# Substitutions in a minibinder against a Listeria MmcQ/YjbR protein

The target is an MmcQ/YjbR family DNA-binding protein from Listeria.

Target sequence: MSEAFAWIRKEISELPGVEYSFKEEWQADRYHVLDQLMVMRGTDNEGCQILTLKCDAEKSEQLRAENPAIVPGYYMNKRVWISVLLEQESNQTLIIALIQHAYTEAKNKLPKYKQAQLETFD

Starting binder sequence: SYKEVVEILEKILTILFIIPKRVPGLSRKQKDKVIDLIAIANDAQDEAQVKAREEEEKRLKNNQ

Computed backbone of the complex, before any changes:
């Protein structure tokens, strides 16, 4: 991905328990908190740069109603995933908040003892 | 094993991601159906990863 968005990988990778992988065949960055996918970064089917994040369904509806650059998650379950069209929306404060939200949503899918382990690690 | 299911789904996802970009002659509706299949496969892989974790935890417990 371009250098202009390198800060996104850094921000996601600093969250406890997050592991990064790159899928060369898809040209996509993937971020898991343990076994839970939380964020994928790549392009949509037309080549546009997207950041796809797990999102609460009610928050997803609100965000998409308020921001035309936030759309139903491309390639993912559209009820609980959103995609940010990075060429139209690149506000760092907003994107960091969405990353933190995605981390919380994915972490909540883990068994509670795994959630507690994340809180005790750096 | 569910670890093998995760690996198989990864290969299926790779093929599905290529189809709407590289296969000529697909209508927009056919491309949209492939995109829907990608979403289904991603959900299935997430479930398989949880079950693979459960299998690994059981294996480690049995080695204690």
């Amino acid at each position: 991905m371009s250098e202009a968005f390198a800060w996104i990988r850094k921000e996601i990778s600093e969250l406890p328990g997050v592991e990064y992988s790159f899928k060369e065949e898809w040209q996509a960055d993937r971020y898991h908190v343990l076994d839970q996918l939380m964020v994928m970064r790549g392009t949509d089917n037309e080549g546009c740069q997207i950041l796809t994040l797990k999102c609460d369904a009610e928050k997803s509806e609100q965000l998409r109603a308020e921001n035309p650059a936030i759309v139903p998650g491309y390639y993912m379950n559209k009820r609980v995933w959103i995609s940010v069209l990075l060429e139209q929306e690149s506000n760092q404060t907003l994107i960091i908040a969405l990353i933190q939200h995605a981390y919380t949503e994915a972490k909540n899918k883990l068994p509670k003892y795994k959630q507690a382990q994340l809180e005790t690690f750096d | 094993s569910y670890k093998e299911v995760v690996e198989i789904l990864e290969k299926i996802l790779t093929i599905l991601f290529i189809i709407p970009k590289r296969v000529p002659g697909l209508s927009r509706k056919q491309k949209d159906k492939v995109i829907d299949l990608i979403a289904i496969a991603n959900d299935a892989q997430d479930e398989a990863q949880v079950k693979a974790r459960e299998e690994e935890e059981k294996r480690l417990k049995n080695n204690q």

All structures and binding effects described here are computed predictions, not measurements.

## Design 1

Ala39, in binder helix 2, rests against target Met76. What's the binding verdict on p.Ala39Glu?

Prediction: Unfavorable, with weaker binding. The variant cannot be placed reliably on the target, so any explanation is tentative, but a longer, charged side chain may not fit beside methionine. The starting binder remains the parent sequence.

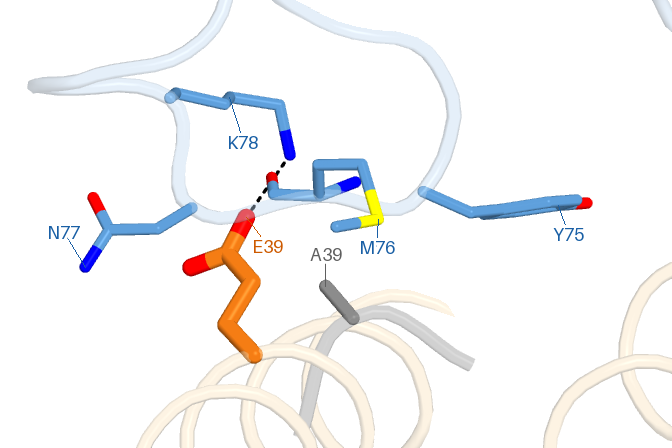
p.Ala39Glu near target Tyr75, Met76, Asn77 and Lys78, with the old side chain gray, the new one orange and target residues blue. The close-ups each come from a single predicted structure, whose polar contacts are dashed; some don't hold up in repeat predictions, and the text doesn't count them.

## Design 2

In binder helix 2, Asp46 grazes target Leu37, while Arg53 forms a salt bridge with target Asp35 and lies against Pro111. Is p.Asp46Gln + p.Arg53Asn harmful or helpful?

Prediction: Very helpful, apparently. Gln46 packs against and hydrogen-bonds to target Trp81. Asn53 keeps the Pro111 contact and hydrogen-bonds to target Asp35 and Lys114. Neutral amides, which both donate and accept hydrogen bonds, may suit this mixed surface, though neither substitution can be credited alone. This becomes the parent sequence.

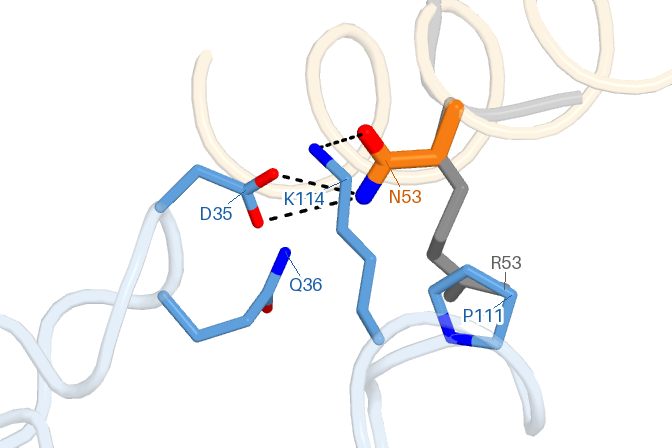
p.Arg53Asn near target Asp35, Pro111 and Lys114, with the old binder overlaid on the new pose.

## Design 3

Binder Asn53 links target Asp35 and Lys114. How does p.Asn53Asp affect binding strength?

Prediction: Binding strength is essentially unaffected. Asp53 forms a salt bridge with Lys114 but brings negative charge close to Asp35, so attraction and repulsion may cancel. The parent sequence stays.

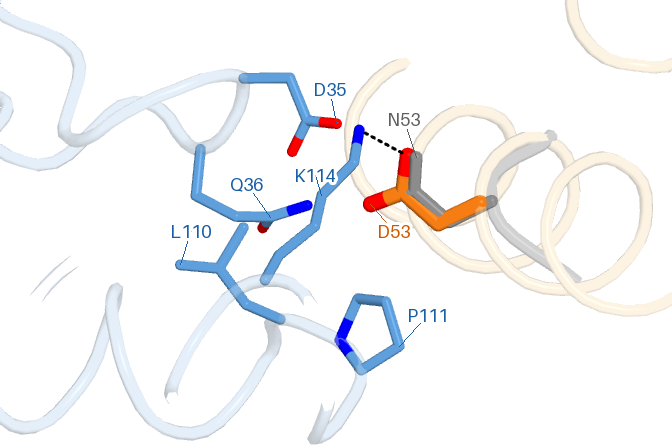
p.Asn53Asp with target Asp35, Pro111 and Lys114.

## Design 4

Ile18 in binder helix 1 brushes target Glu25, and Lys31 in helix 2 brushes target Asn45. Could p.Ile18Glu + p.Lys31Arg boost affinity?

Prediction: No, binding likely stays level. The new side chains are just as peripheral, probably too loosely engaged to matter. Neither is kept.

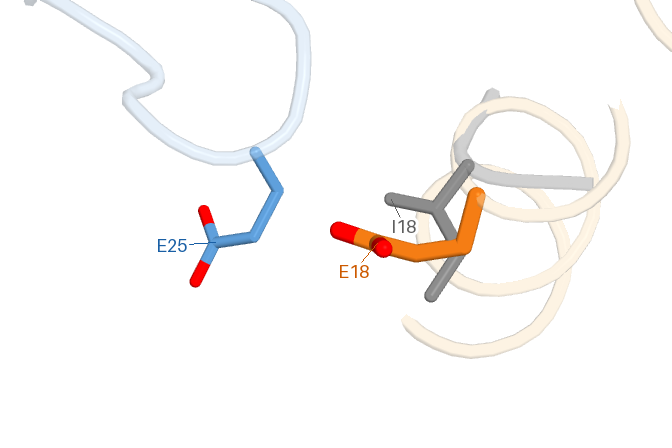
p.Ile18Glu beside target Glu25.

## Design 5

Lys21 in binder helix 1 skims target Glu25, Trp26 and Gln27, while binder Gln46 engages target Trp81. Does the p.Lys21Pro + p.Gln46His variant gain or lose affinity?

Prediction: It loses a great deal of affinity. Pro21 makes no lasting contact, and His46 leaves Trp81, hydrogen-bonding to target Gln36 and leaning on Lys109. Losing the tryptophan contact, straining the helix with proline, or both could be responsible. The pair is dropped.

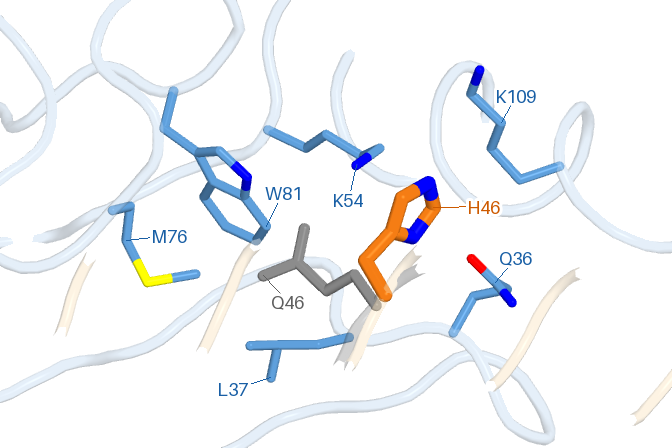
p.Gln46His among target Gln36, Trp81 and Lys109.

## Design 6

Glu57, late in binder helix 2, lies against target Tyr113. What's the binding verdict on p.Glu57Lys?

Prediction: Indifferent, with no real change. Lysine makes the same contact, suggesting that charge matters little here. Glu57 stays.

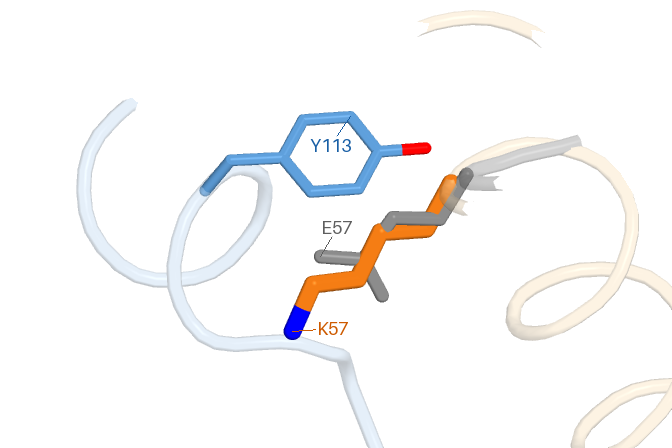
p.Glu57Lys beside target Tyr113.

## Design 7

Is p.Glu57Asp, which shortens the same binder side chain against target Tyr113, harmful or helpful?

Prediction: Neither, apparently. Aspartate still reaches the tyrosine, so length also seems flexible. The parent sequence is unchanged.

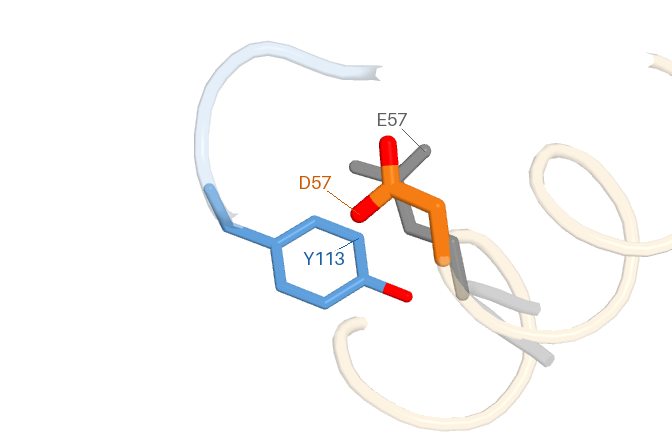
p.Glu57Asp beside target Tyr113.

## Design 8

Thr14 in binder helix 1 sits against target Glu25. What is the impact of p.Thr14Asp on binding strength?

Prediction: Binding strength increases. Asp14 forms a salt bridge with target Lys23 and a hydrogen bond with Trp26, which apparently outweigh the like charge of neighboring Glu25. This design is the new parent sequence.

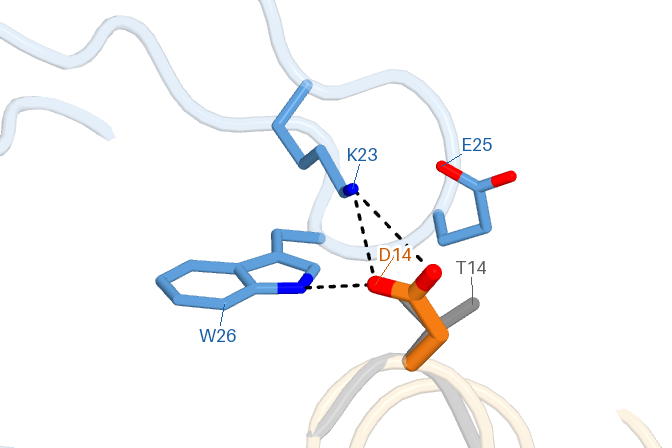
p.Thr14Asp with target Lys23, Glu25 and Trp26.

## Design 9

Binder Asp14 now engages target Lys23, Glu25 and Trp26. Could p.Asp14Trp boost affinity?

Prediction: No, it likely reduces binding. Tryptophan packs against and hydrogen-bonds to Glu25 but gives up the bonds to Lys23 and Trp26. Added bulk and the removal of repulsion seem not to repay that loss. Asp14 stays.

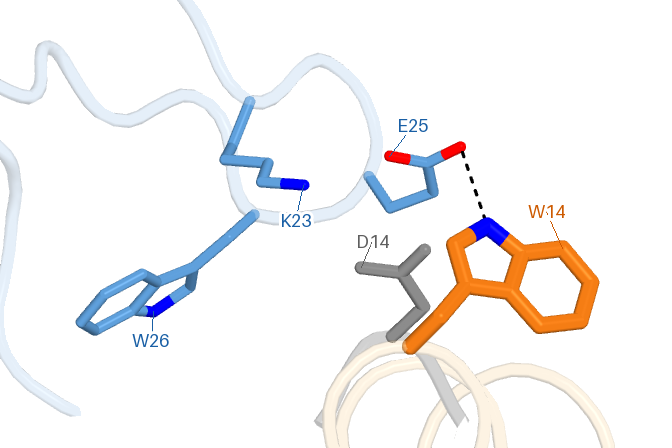
p.Asp14Trp with target Lys23, Glu25 and Trp26.

## Design 10

In the current parent sequence, Ile18 rests on target Glu25, and Glu56 in helix 2 forms a salt bridge with target Lys114. Does p.Ile18Leu + p.Glu56Ala gain or lose affinity?

Prediction: Neither; affinity is about the same. Leu18 preserves the packing, while Ala56 loses the salt bridge and only grazes target Tyr113. That bridge may be worth little. Neither substitution is carried forward.

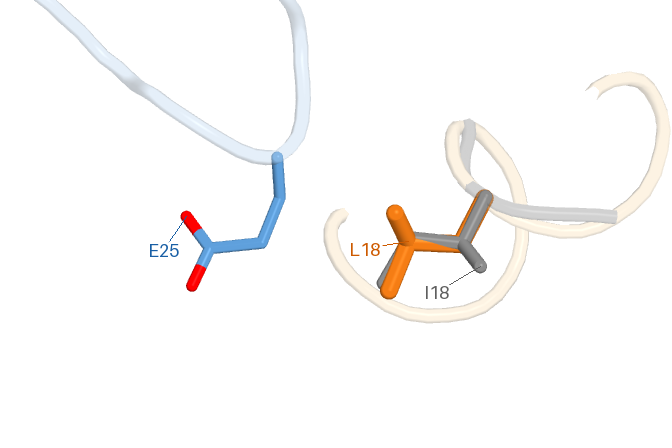
p.Ile18Leu beside target Glu25.

## Design 11

Ile35 in binder helix 2 contacts target Asn45, Tyr74 and Tyr75, and binder Glu57 contacts target Tyr113. What's the binding verdict on p.Ile35Val + p.Glu57Gln?

Prediction: Indifferent, with little change. Val35 loses Asn45 but keeps both tyrosines, and Gln57 keeps Tyr113. Preserving the aromatic contacts may be enough. The parent sequence stands.

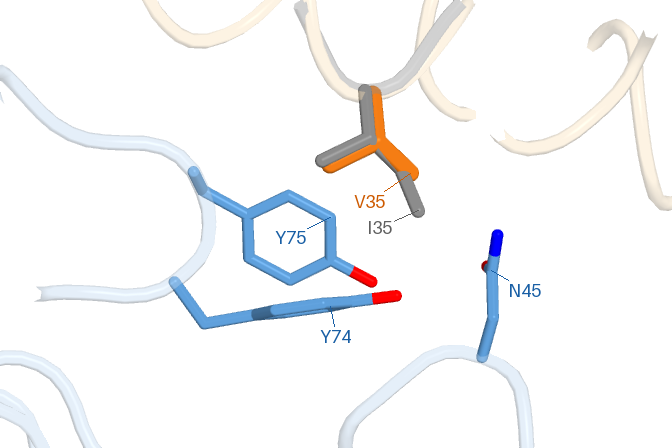
p.Ile35Val with target Asn45, Tyr74 and Tyr75.

## Design 12

Binder Ala39 now nestles against both Tyr75 and Met76 of the target. Is p.Ala39Leu harmful or helpful?

Prediction: Very harmful, apparently. Leucine keeps both contacts and also reaches target Lys78, so lost contacts do not explain the result. Since glutamate also fares poorly here, a larger side chain may crowd this target loop. Ala39 stays.

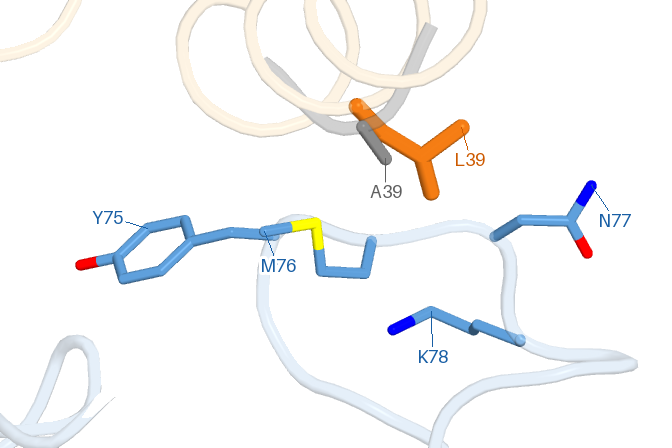
p.Ala39Leu against target Tyr75, Met76, Asn77 and Lys78.

## Design 13

Phe17 in binder helix 1 packs against target Trp26 and Tyr75, while Val50 in helix 2 brushes target Gln36 and Lys109. How does p.Phe17Leu + p.Val50Ile affect binding strength?

Prediction: Binding strength decreases. Leu17 touches the same rings and Ile50 settles against Lys109, so the contacts give no clear cause. Leucine may suit aromatic neighbors less well than phenylalanine, but the two effects cannot be separated. Both substitutions are discarded.

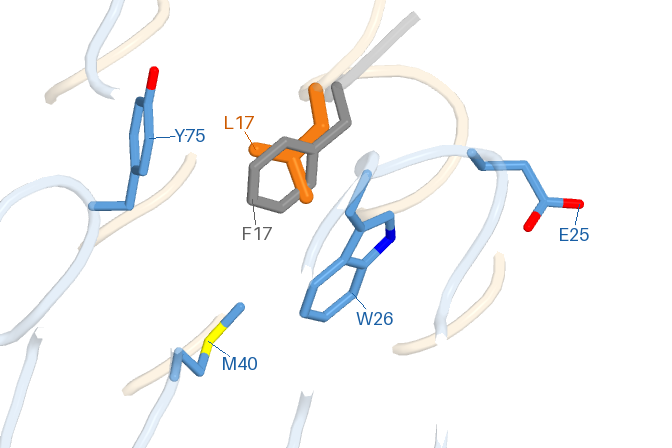
p.Phe17Leu with target Trp26, Met40 and Tyr75.

## Design 14

Asp43 in binder helix 2 touches and hydrogen-bonds to target Asn77. Could p.Asp43Asn boost affinity?

Prediction: No, binding likely holds steady. Asparagine keeps both interactions, suggesting that this neutral partner does not need a charge opposite it. Asp43 is retained.

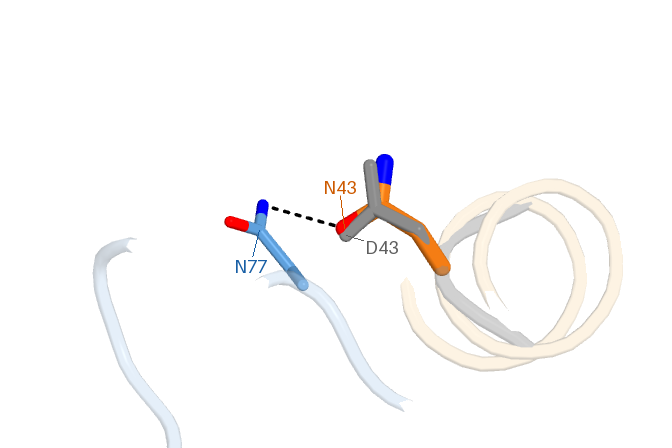
p.Asp43Asn beside target Asn77.

## Design 15

Pro20 in binder helix 1 has no consistent target contact in the parent sequence. Does the p.Pro20Asp variant gain or lose affinity?

Prediction: It gains affinity. Asp20 packs against and hydrogen-bonds to target Tyr75, and binder Lys21 gains hydrogen bonds to the side chain and backbone of target Thr43. A carboxylate can accept a bond from a tyrosine hydroxyl, and removing proline may also let the helix end settle. This becomes the parent sequence.

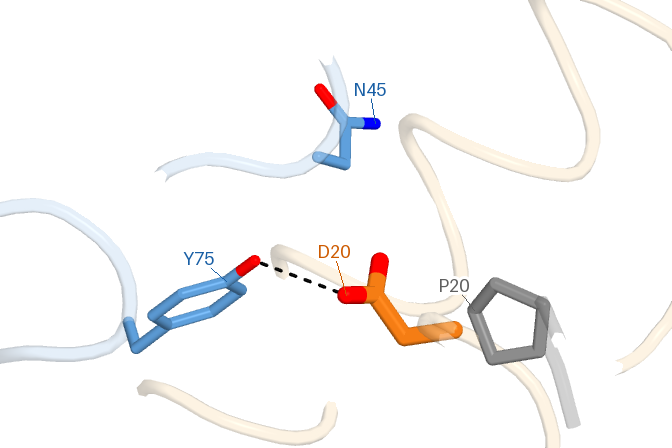
p.Pro20Asp with target Asn45 and Tyr75.

## Design 16

Binder Glu56 forms a salt bridge with target Lys114. What's the binding verdict on p.Glu56Asp?

Prediction: Indifferent, with no real change. The shorter aspartate loses the bridge and only skims target Tyr113. As in the design containing Ala56, the bridge appears dispensable. Glu56 stays.

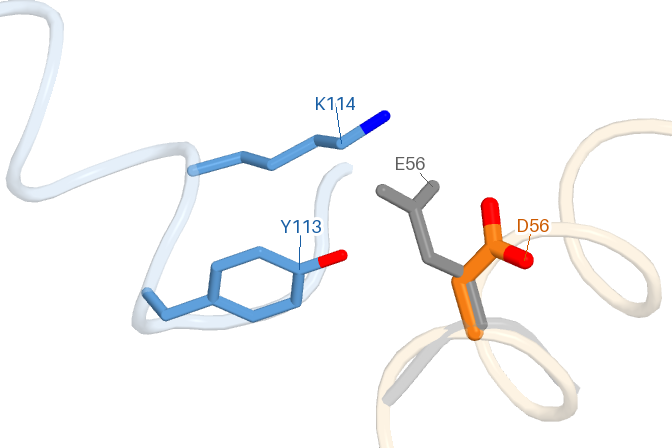
p.Glu56Asp near target Tyr113 and Lys114.

## The best design

Design 15, carrying p.Thr14Asp + p.Pro20Asp + p.Asp46Gln + p.Arg53Asn, is the best overall. It has a confidently modelled interface and is predicted to bind far more strongly than the starting binder.

Final binder sequence: SYKEVVEILEKILDILFIIDKRVPGLSRKQKDKVIDLIAIANDAQQEAQVKANEEEEKRLKNNQ

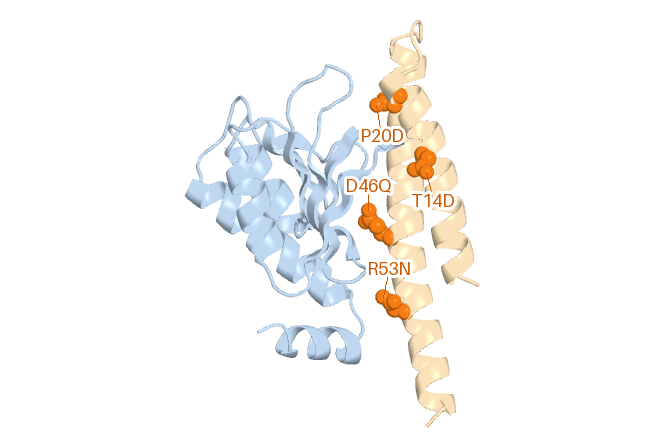
The final complex, with the target pale blue, the binder pale orange and side chains that differ from the start shown as orange spheres.

## What this target wants from a binder

In binder helix 1, the predictions favor small acidic side chains with specific partners: Asp14 for target Lys23 and Trp26, and Asp20 for target Tyr75. Phe17, against target Trp26 and Tyr75, is best left aromatic, though that evidence comes from a paired change.

In helix 2, they favor a small alanine at 39 against target Tyr75 and Met76. They also favor, as a pair, Gln46 facing target Trp81 and Asn53 between target Asp35 and Lys114, with aspartate comparable at 53. Binder position 35 accepts isoleucine or valine, and 43 accepts aspartate or asparagine. Positions 18, 31, 56 and 57 tolerate the substitutions tried without any predicted gain.

The predictions argue against glutamate or leucine at 39, tryptophan at 14, and the combinations p.Lys21Pro + p.Gln46His and p.Phe17Leu + p.Val50Ile. Overall, they favor well-placed polar bonds around a preserved hydrophobic contact surface over added bulk.